# Nanobody mutations against a POTRA domain-containing protein

The target is a POTRA domain-containing protein from Comamonadaceae.

Target sequence: MPKSCPEKKKYRVLLKRAALAIALIVGGWYFVTPTYDRSHYSPRRVYRLDYYEASWLQRLTHMDMRYPHVIRLYRVEPRTLLGTSDVVDLWINGQLYWYLNPPMNKVRVGRDVVFENIPPECADCPPLTDAEIMP

Starting nanobody, numbered sequentially along the chain: QVQLVESGGGLVQAGDSLRLSCAASGLTFSIDAMGWFRQAPGREREFVASINYLGNALYGTDSVKGRFAISRDNAKNTMYLQMNSLKPEDTAVYYCAAVSSDDGYFMYKYWGQGTQVTVSS

Here is the predicted structure of the unmutated complex.
Amino acid sequence: MPKSCPEKKKYRVLLKRAALAIALIVGGWYFVTPTYDRSHYSPRRVYRLDYYEASWLQRLTHMDMRYPHVIRLYRVEPRTLLGTSDVVDLWINGQLYWYLNPPMNKVRVGRDVVFENIPPECADCPPLTDAEIMP
Amino acid sequence: QVQLVESGGGLVQAGDSLRLSCAASGLTFSIDAMGWFRQAPGREREFVASINYLGNALYGTDSVKGRFAISRDNAKNTMYLQMNSLKPEDTAVYYCAAVSSDDGYFMYKYWGQGTQVTVSS
Repeated sequence: MPKSCPEKKKYRVLLKRAALAIALIVGGWYFVTPTYDRSHYSPRRVYRLDYYEASWLQRLTHMDMRYPHVIRLYRVEPRTLLGTSDVVDLWINGQLYWYLNPPMNKVRVGRDVVFENIPPECADCPPLTDAEIMP
Repeated sequence: QVQLVESGGGLVQAGDSLRLSCAASGLTFSIDAMGWFRQAPGREREFVASINYLGNALYGTDSVKGRFAISRDNAKNTMYLQMNSLKPEDTAVYYCAAVSSDDGYFMYKYWGQGTQVTVSS
């Protein structure tokens, strides 16, 4: 005489397999997904930089970096991705520059991140001040 | 409140050396990094060099690398920029800047008023 129901044992095996699959998917997502850190808007809020901490996978190939990040530049309206950086270390290398006064037309983060050919926020506005360029 | 005071600027000939100093004072003592920036008239402010509290340095351009040396005296909260083989293109106002460890973003939030460096040919 069987001492346990085969249907009940099969059901518990299926639940354990589902739980494992969910754990692997969640673990995989965490491992490859950069984590949102913060955003900075341009002085007139036409542009936005989004800062992401590098994913665990990215950190494995950049273990000499203290603050590995990926930086994305967007136009706010309509929301448009304008550029994405490589993995960069922001430790002593994270100063933000909104060089949007012509003819510069670029956005810089530290030494290593530059987004070129970025139009001025406003055609007829006064030039940005030094405090607006380097907030 | 953190205050930064630059000194050591002046007028020199091409090929000469200068040593800039930046003394930090104030209520905040957790300064993670300090740096030098420069700005010539009509040009954007540019990164020259930075140094963290452990003594690790980063230099901005290849023309600065090898000619300039940044150093830091943590006991005096003072940063130095030794500028050698000066060129007329190095003419600018040099600004000291600092980042506290609390900021996390490593954007320089404390700035000095600047010291003029002029290199004549």

Nothing here is measured: the structures are computed, and each effect on binding is a judgment drawn from how a prediction model rates the interface.

## CDR1

F29S scores far below the starting design, which serves as the parent until a mutant outscores it. The binder's Phe29 has no steady contact with the target, yet with serine there the complex cannot be modelled with confidence. Contacts do not explain this, though the ring may help hold CDR1 in shape.

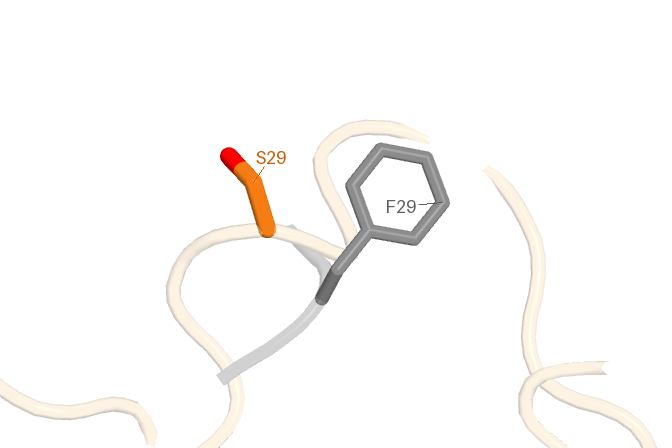
F29S, with no target residue near enough to draw; close-ups show the old side chain in gray, the new one in orange and target residues in blue. In every panel, a dashed line is a polar contact in that particular model; the text counts only contacts that most of the models share.

## CDR3 and neighboring CDR2

Y105N/F106W/M107R is a poorer predicted binder than the parent. In the parent's CDR3, Tyr105 rests against the target's Arg38, Phe106 against its Tyr67, Leu90 and Trp91, and Met107 against its His40 and Leu96. The mutant has no reliable placement. It removes one ring, enlarges another and adds positive charge, and any of these could be responsible.

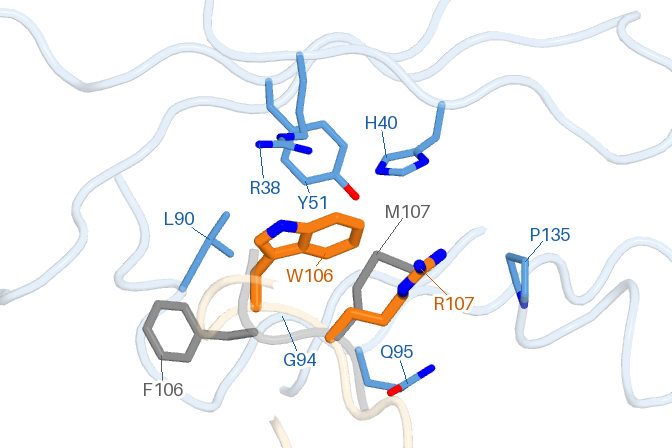
F106W and M107R, with target residues including Arg38, His40, Leu90 and Gln95.

With N52G/Y105N/Y108S, computed binding goes down sharply. The parent's Asn52, in CDR2, lies against target Trp91, while its Tyr108 leans on target Gln95 and also hydrogen-bonds to it through the backbone. Both side chains shrink, as does the one facing target Arg38, and no dependable binding mode emerges. Lost packing is a plausible cause, but it cannot be pinned on one position.

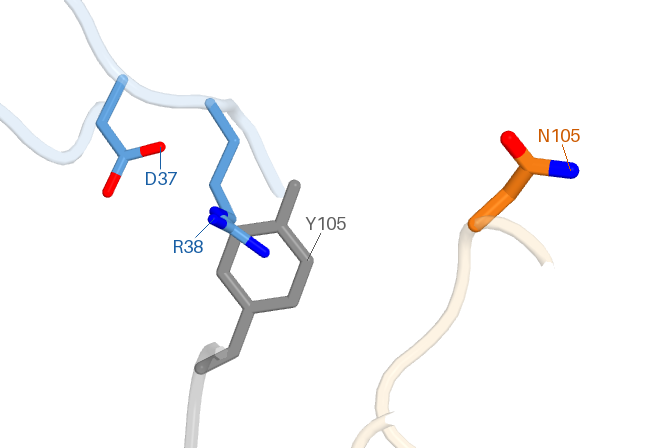
Y105N overlaid on the parent's pose, beside target Asp37 and Arg38.

Y105K alone is expected to hurt badly. The parent's tyrosine lies against Arg38, on a target strand, whereas the mutant's position on the target is uncertain. Lysine would bring a positive charge close to that arginine, so repulsion is a reasonable inference.

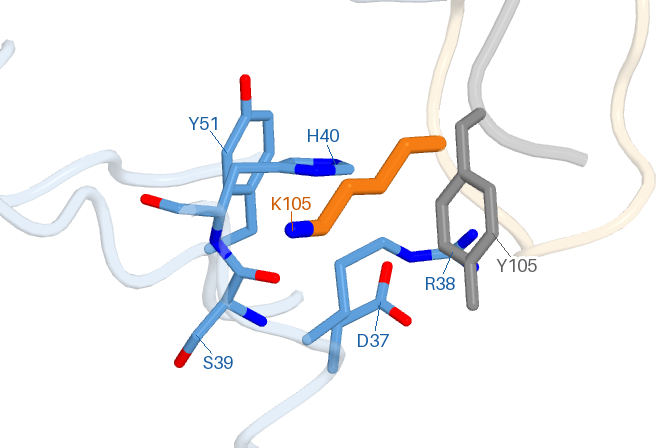
Y105K overlaid on the parent's pose, with target Asp37, Arg38, Ser39, His40 and Tyr51.

L54I/Y105K/F106W is far inferior to the parent by the score. The binder's Leu54, in CDR2, makes no consistent contact, while the other mutations replace the rings facing target Arg38 and the hydrophobic patch around target Leu90. The model finds no convincing complex. Since Y105K causes a large drop by itself, little can be learned about its companions beyond their failure to rescue it.

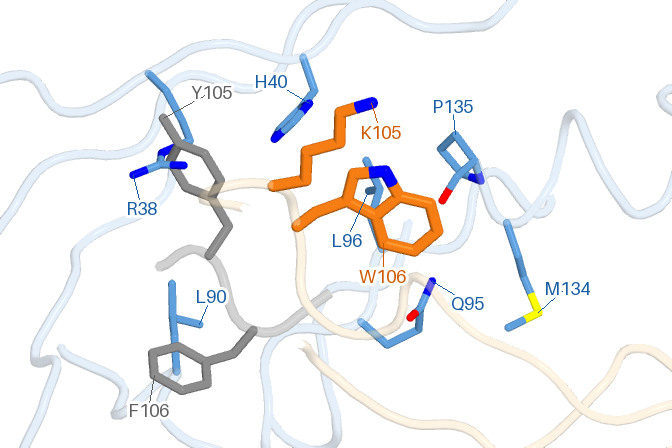
F106W and Y105K overlaid on the parent's pose, with target residues including Arg38, His40, Leu90 and Gln95.

Y108K makes a much poorer predicted binder. The parent's ring packs against Gln95 in a target loop, and with lysine the binder no longer docks reliably. Lysine could in principle keep the backbone hydrogen bond, which suggests that the side chain matters here and that a flexible, charged one is a poor substitute for a flat ring.

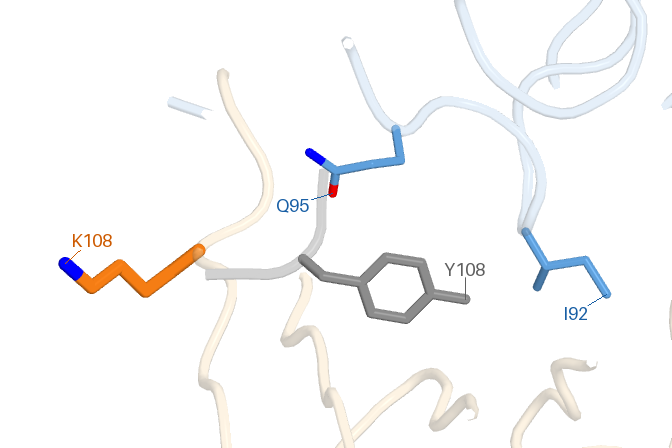
Y108K overlaid on the parent's pose, near target Ile92 and Gln95.

N56H/D103I/Y108L scores below the parent. Before mutation, the binder's Asn56 in CDR2 only grazes target Trp91 and Ile92, and its Asp103 in CDR3 only grazes target Arg38. Leucine keeps position 108 hydrophobic but gives up the ring against target Gln95. The new contacts are too uncertain to read, and the mutations' effects cannot be separated.

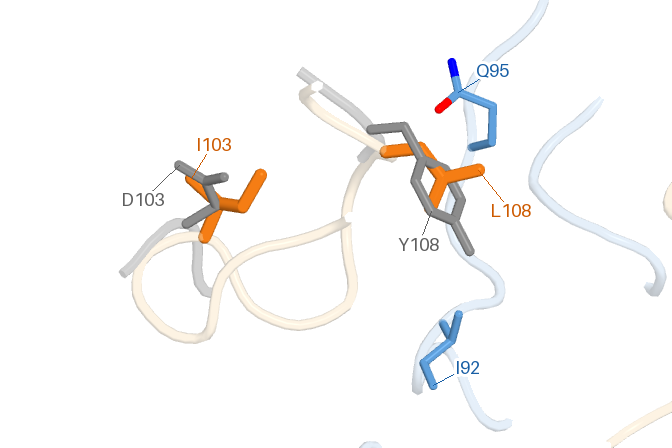
Y108L and D103I, with target Ile92 and Gln95.

Computed binding falls steeply with Y108N. The parent's contact with target Gln95 gives way to a complex that cannot be placed with confidence. Asparagine is neutral, so charge alone cannot account for the losses at this position. What it shares with lysine is the absence of a broad aromatic face, which seems the likelier cause.

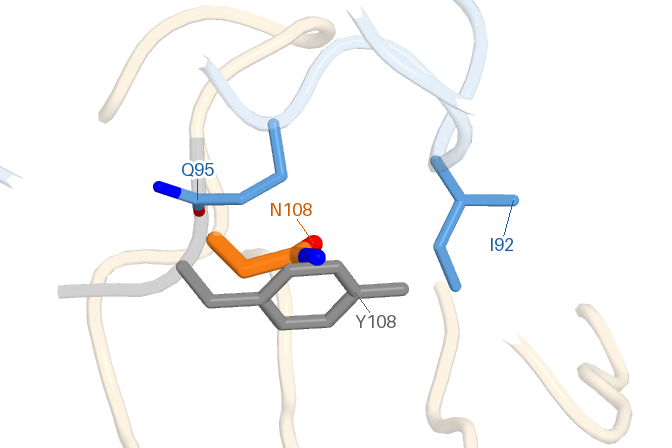
Y108N beside target Ile92 and Gln95.

Y59E/F106Q/Y108Q also scores far below the parent. The binder's Tyr59, in CDR2, starts with a backbone hydrogen bond to target Arg111, and its Phe106 and Tyr108 cover parts of the target loop from Leu90 to Gln95. No trustworthy arrangement is found for the mutant. Glutamate near an arginine might look attractive, but any benefit is hidden in a combination that also trades both CDR3 rings for polar amides.

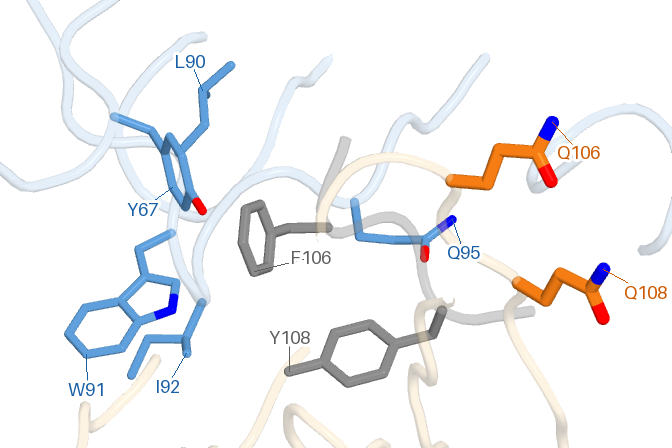
F106Q and Y108Q overlaid on the parent's pose, with target Tyr67, Leu90, Trp91, Ile92 and Gln95.

D103P is expected to hurt a great deal. The binder's Asp103 hardly reaches target Arg38, so direct contact does little to explain why the mutant lacks a well-defined pose. Proline may force an unsuitable bend at this point in CDR3, or the loss of negative charge near the arginine may matter.

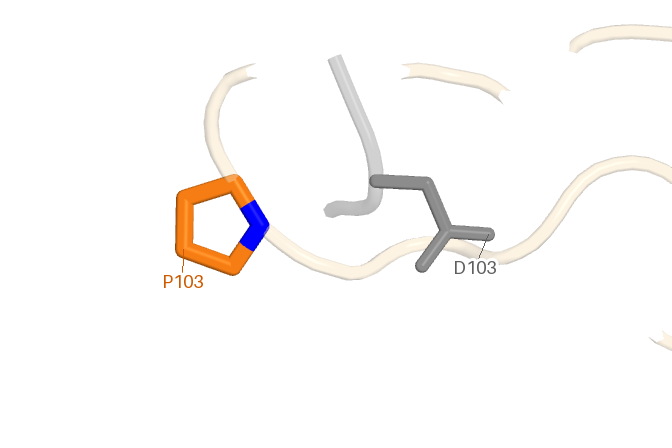
D103P overlaid on the parent's pose, with no target residue close enough to show.

Y105P scores above the parent and takes its place. Where tyrosine packed only against target Arg38, proline keeps that contact and adds the target's Tyr51, Tyr67, His69 and Leu90. Its compact, uncharged ring appears to nestle among these largely aromatic residues, and it may also steady CDR3.

Other contacts rearrange. The binder's Phe106 exchanges target Leu90 for Ile92 and Asn93, its framework Phe47 gains target Asn93, and its Trp111 leaves target Met134. Set beside D103P, this shows how much proline's effect depends on its exact place in a loop.

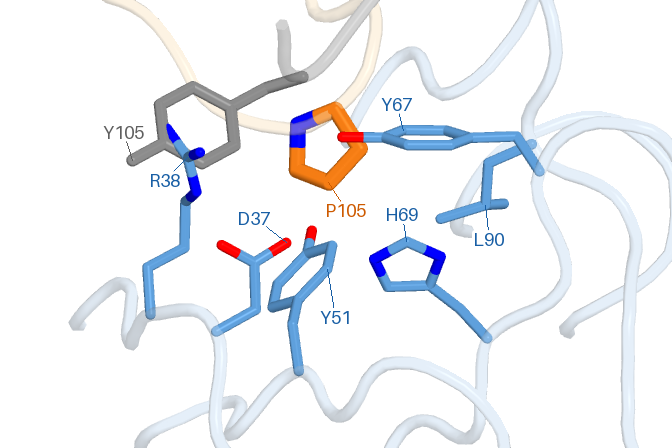
Y105P among target Asp37, Arg38, Tyr51, Tyr67, His69 and Leu90.

## Around the target's Trp91 and Ile92

A33P/N52Y/Y108T, built on the Y105P parent, is far inferior by the score. In that parent, Ala33 of CDR1 sits against target Ile92, and Asn52 just brushes target Trp91 and Ile92. The binder's Tyr108 now hydrogen-bonds to the backbone of target Ile92 as well as holding Gln95. The mutant cannot be positioned reliably. Losing the ring at 108 fits the earlier results, although a rigid proline or a bulky tyrosine beside this target loop could also contribute.

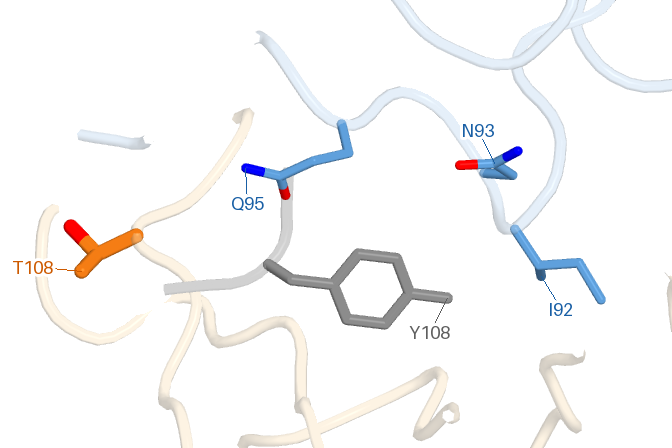
Y108T overlaid on the parent's pose, with target Ile92, Asn93 and Gln95.

I51F lowers computed binding and is not kept. This CDR2 position skims target Ile92 as isoleucine, and makes only glancing contact with Trp91 and Ile92 as phenylalanine. Elsewhere, the binder's Arg45, Phe47 and Tyr53 gain target Tyr97, Arg111 and Arg66, respectively, while its Ala33, Phe37 and Phe47 lose target Ile92, Gln95 and Asn93. The larger side chain seems to act indirectly, by changing how the nanobody sits.

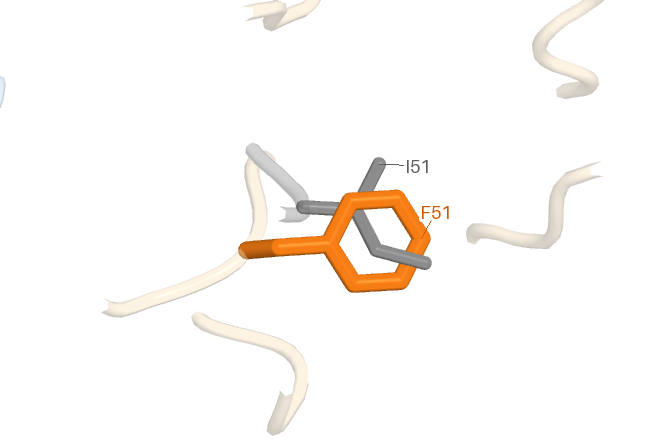
I51F with the parent overlaid on the mutant's pose, and no target residue near enough to draw.

## CDR3 between the target's Arg38 and Gln95

G104D/F106Y/M107F is a better predicted binder, and all three mutations join Y105P in the parent. The binder's Gly104 had only marginal contact with target Arg38 and His40, whereas Asp104 forms a salt bridge with Arg38.

At binder position 106, phenylalanine lay against target Tyr67, Trp91, Ile92 and Asn93. Tyrosine instead packs with target Arg38, Tyr67, His69 and Leu90, and its hydroxyl hydrogen-bonds to the strand residues Asp37 and His69. Its backbone hydrogen bonds move from target Gly94 and Gln95 to Asn93 and Gly94. The binder's Phe107 rests on target Gly94 and Gln95, where methionine had touched His40 and Leu96.

The whole pose shifts as well. The binder's Pro105 gains a backbone hydrogen bond with target Ile92, its Val99 reaches the same residue, and its Phe47 moves from target Asn93 to Arg111. Its Ala33 and Phe37 lose target Ile92 and Gln95, as they did with I51F, so those contacts appear dispensable. The new polar pairings plausibly drive the gain, but no single mutation can be credited.

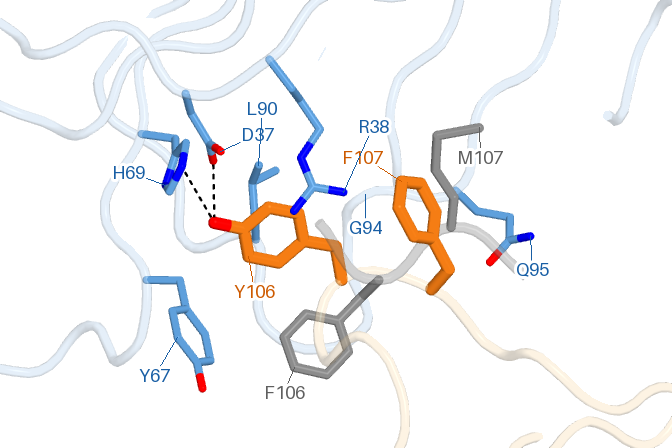
F106Y and M107F with target Asp37, Arg38, Tyr67, His69, Leu90, Gly94 and Gln95.

With Y108F, computed binding goes up, and the mutation is kept. Both rings pack against target Ile92, and the backbone hydrogen bond to target Gln95 persists. The only contact lost is between the binder's Val99 and target Ile92, so contacts do not account for the gain. In this parent the tyrosine no longer hydrogen-bonds to the Ile92 backbone, and removing an unpaired hydroxyl beside a hydrophobic residue may be favorable as long as the ring stays.

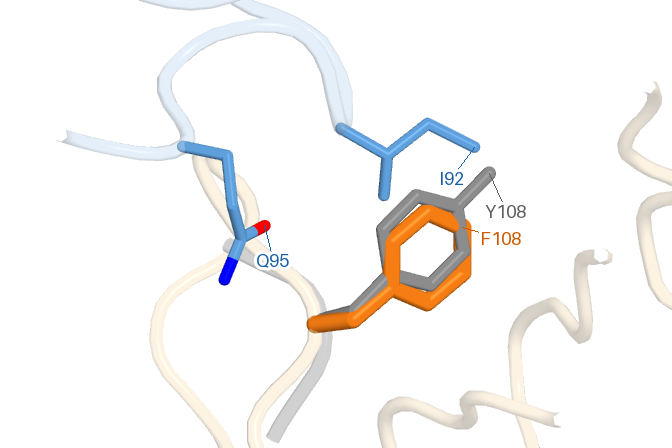
Y108F next to target Ile92 and Gln95.

## The whole interface

The best design is Y105P/G104D/F106Y/M107F/Y108F, which scores far above the start and has a confidently predicted interface.

Final sequence: QVQLVESGGGLVQAGDSLRLSCAASGLTFSIDAMGWFRQAPGREREFVASINYLGNALYGTDSVKGRFAISRDNAKNTMYLQMNSLKPEDTAVYYCAAVSSDDDPYFFKYWGQGTQVTVSS

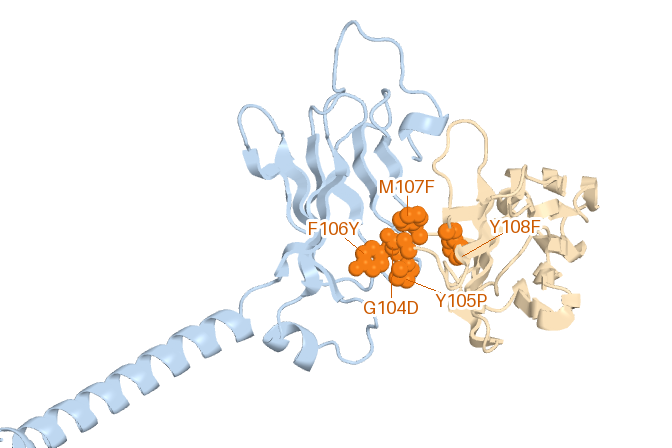
The final complex, with the target in pale blue, the binder in pale orange and the side chains that differ from the start as orange spheres.

The predictions favor a binder whose CDR3 residues 104 to 108 follow the target loop from Leu90 to Gln95, held by backbone hydrogen bonds. The clearest preferences, each isolated by a single mutation, are proline at 105, finally seated against target Tyr67 and Trp91, and phenylalanine at 108, against target Ile92. Favored as a group are an acid at 104 for target Arg38, a tyrosine at 106 that reaches target Asp37 and His69, and an aromatic ring at 107 over target Gln95.

Unchanged binder residues complete the modelled interface, though their preferences are untested. In the framework, Glu44 forms salt bridges with target Lys106 and Arg108, Arg45 meets target Tyr97, Tyr99 and Met134, Phe47 touches target Arg111, and Trp111 touches target Gln95. In CDR1, Asp32 rests against target Trp91.

The predictions disfavor lysine at binder position 105, charged or polar replacements for the ring at 108, and proline at 103. They also favor keeping the binder's Phe29 and Ile51, where the substitutions tried lower computed binding even though these residues have little or no contact with the target.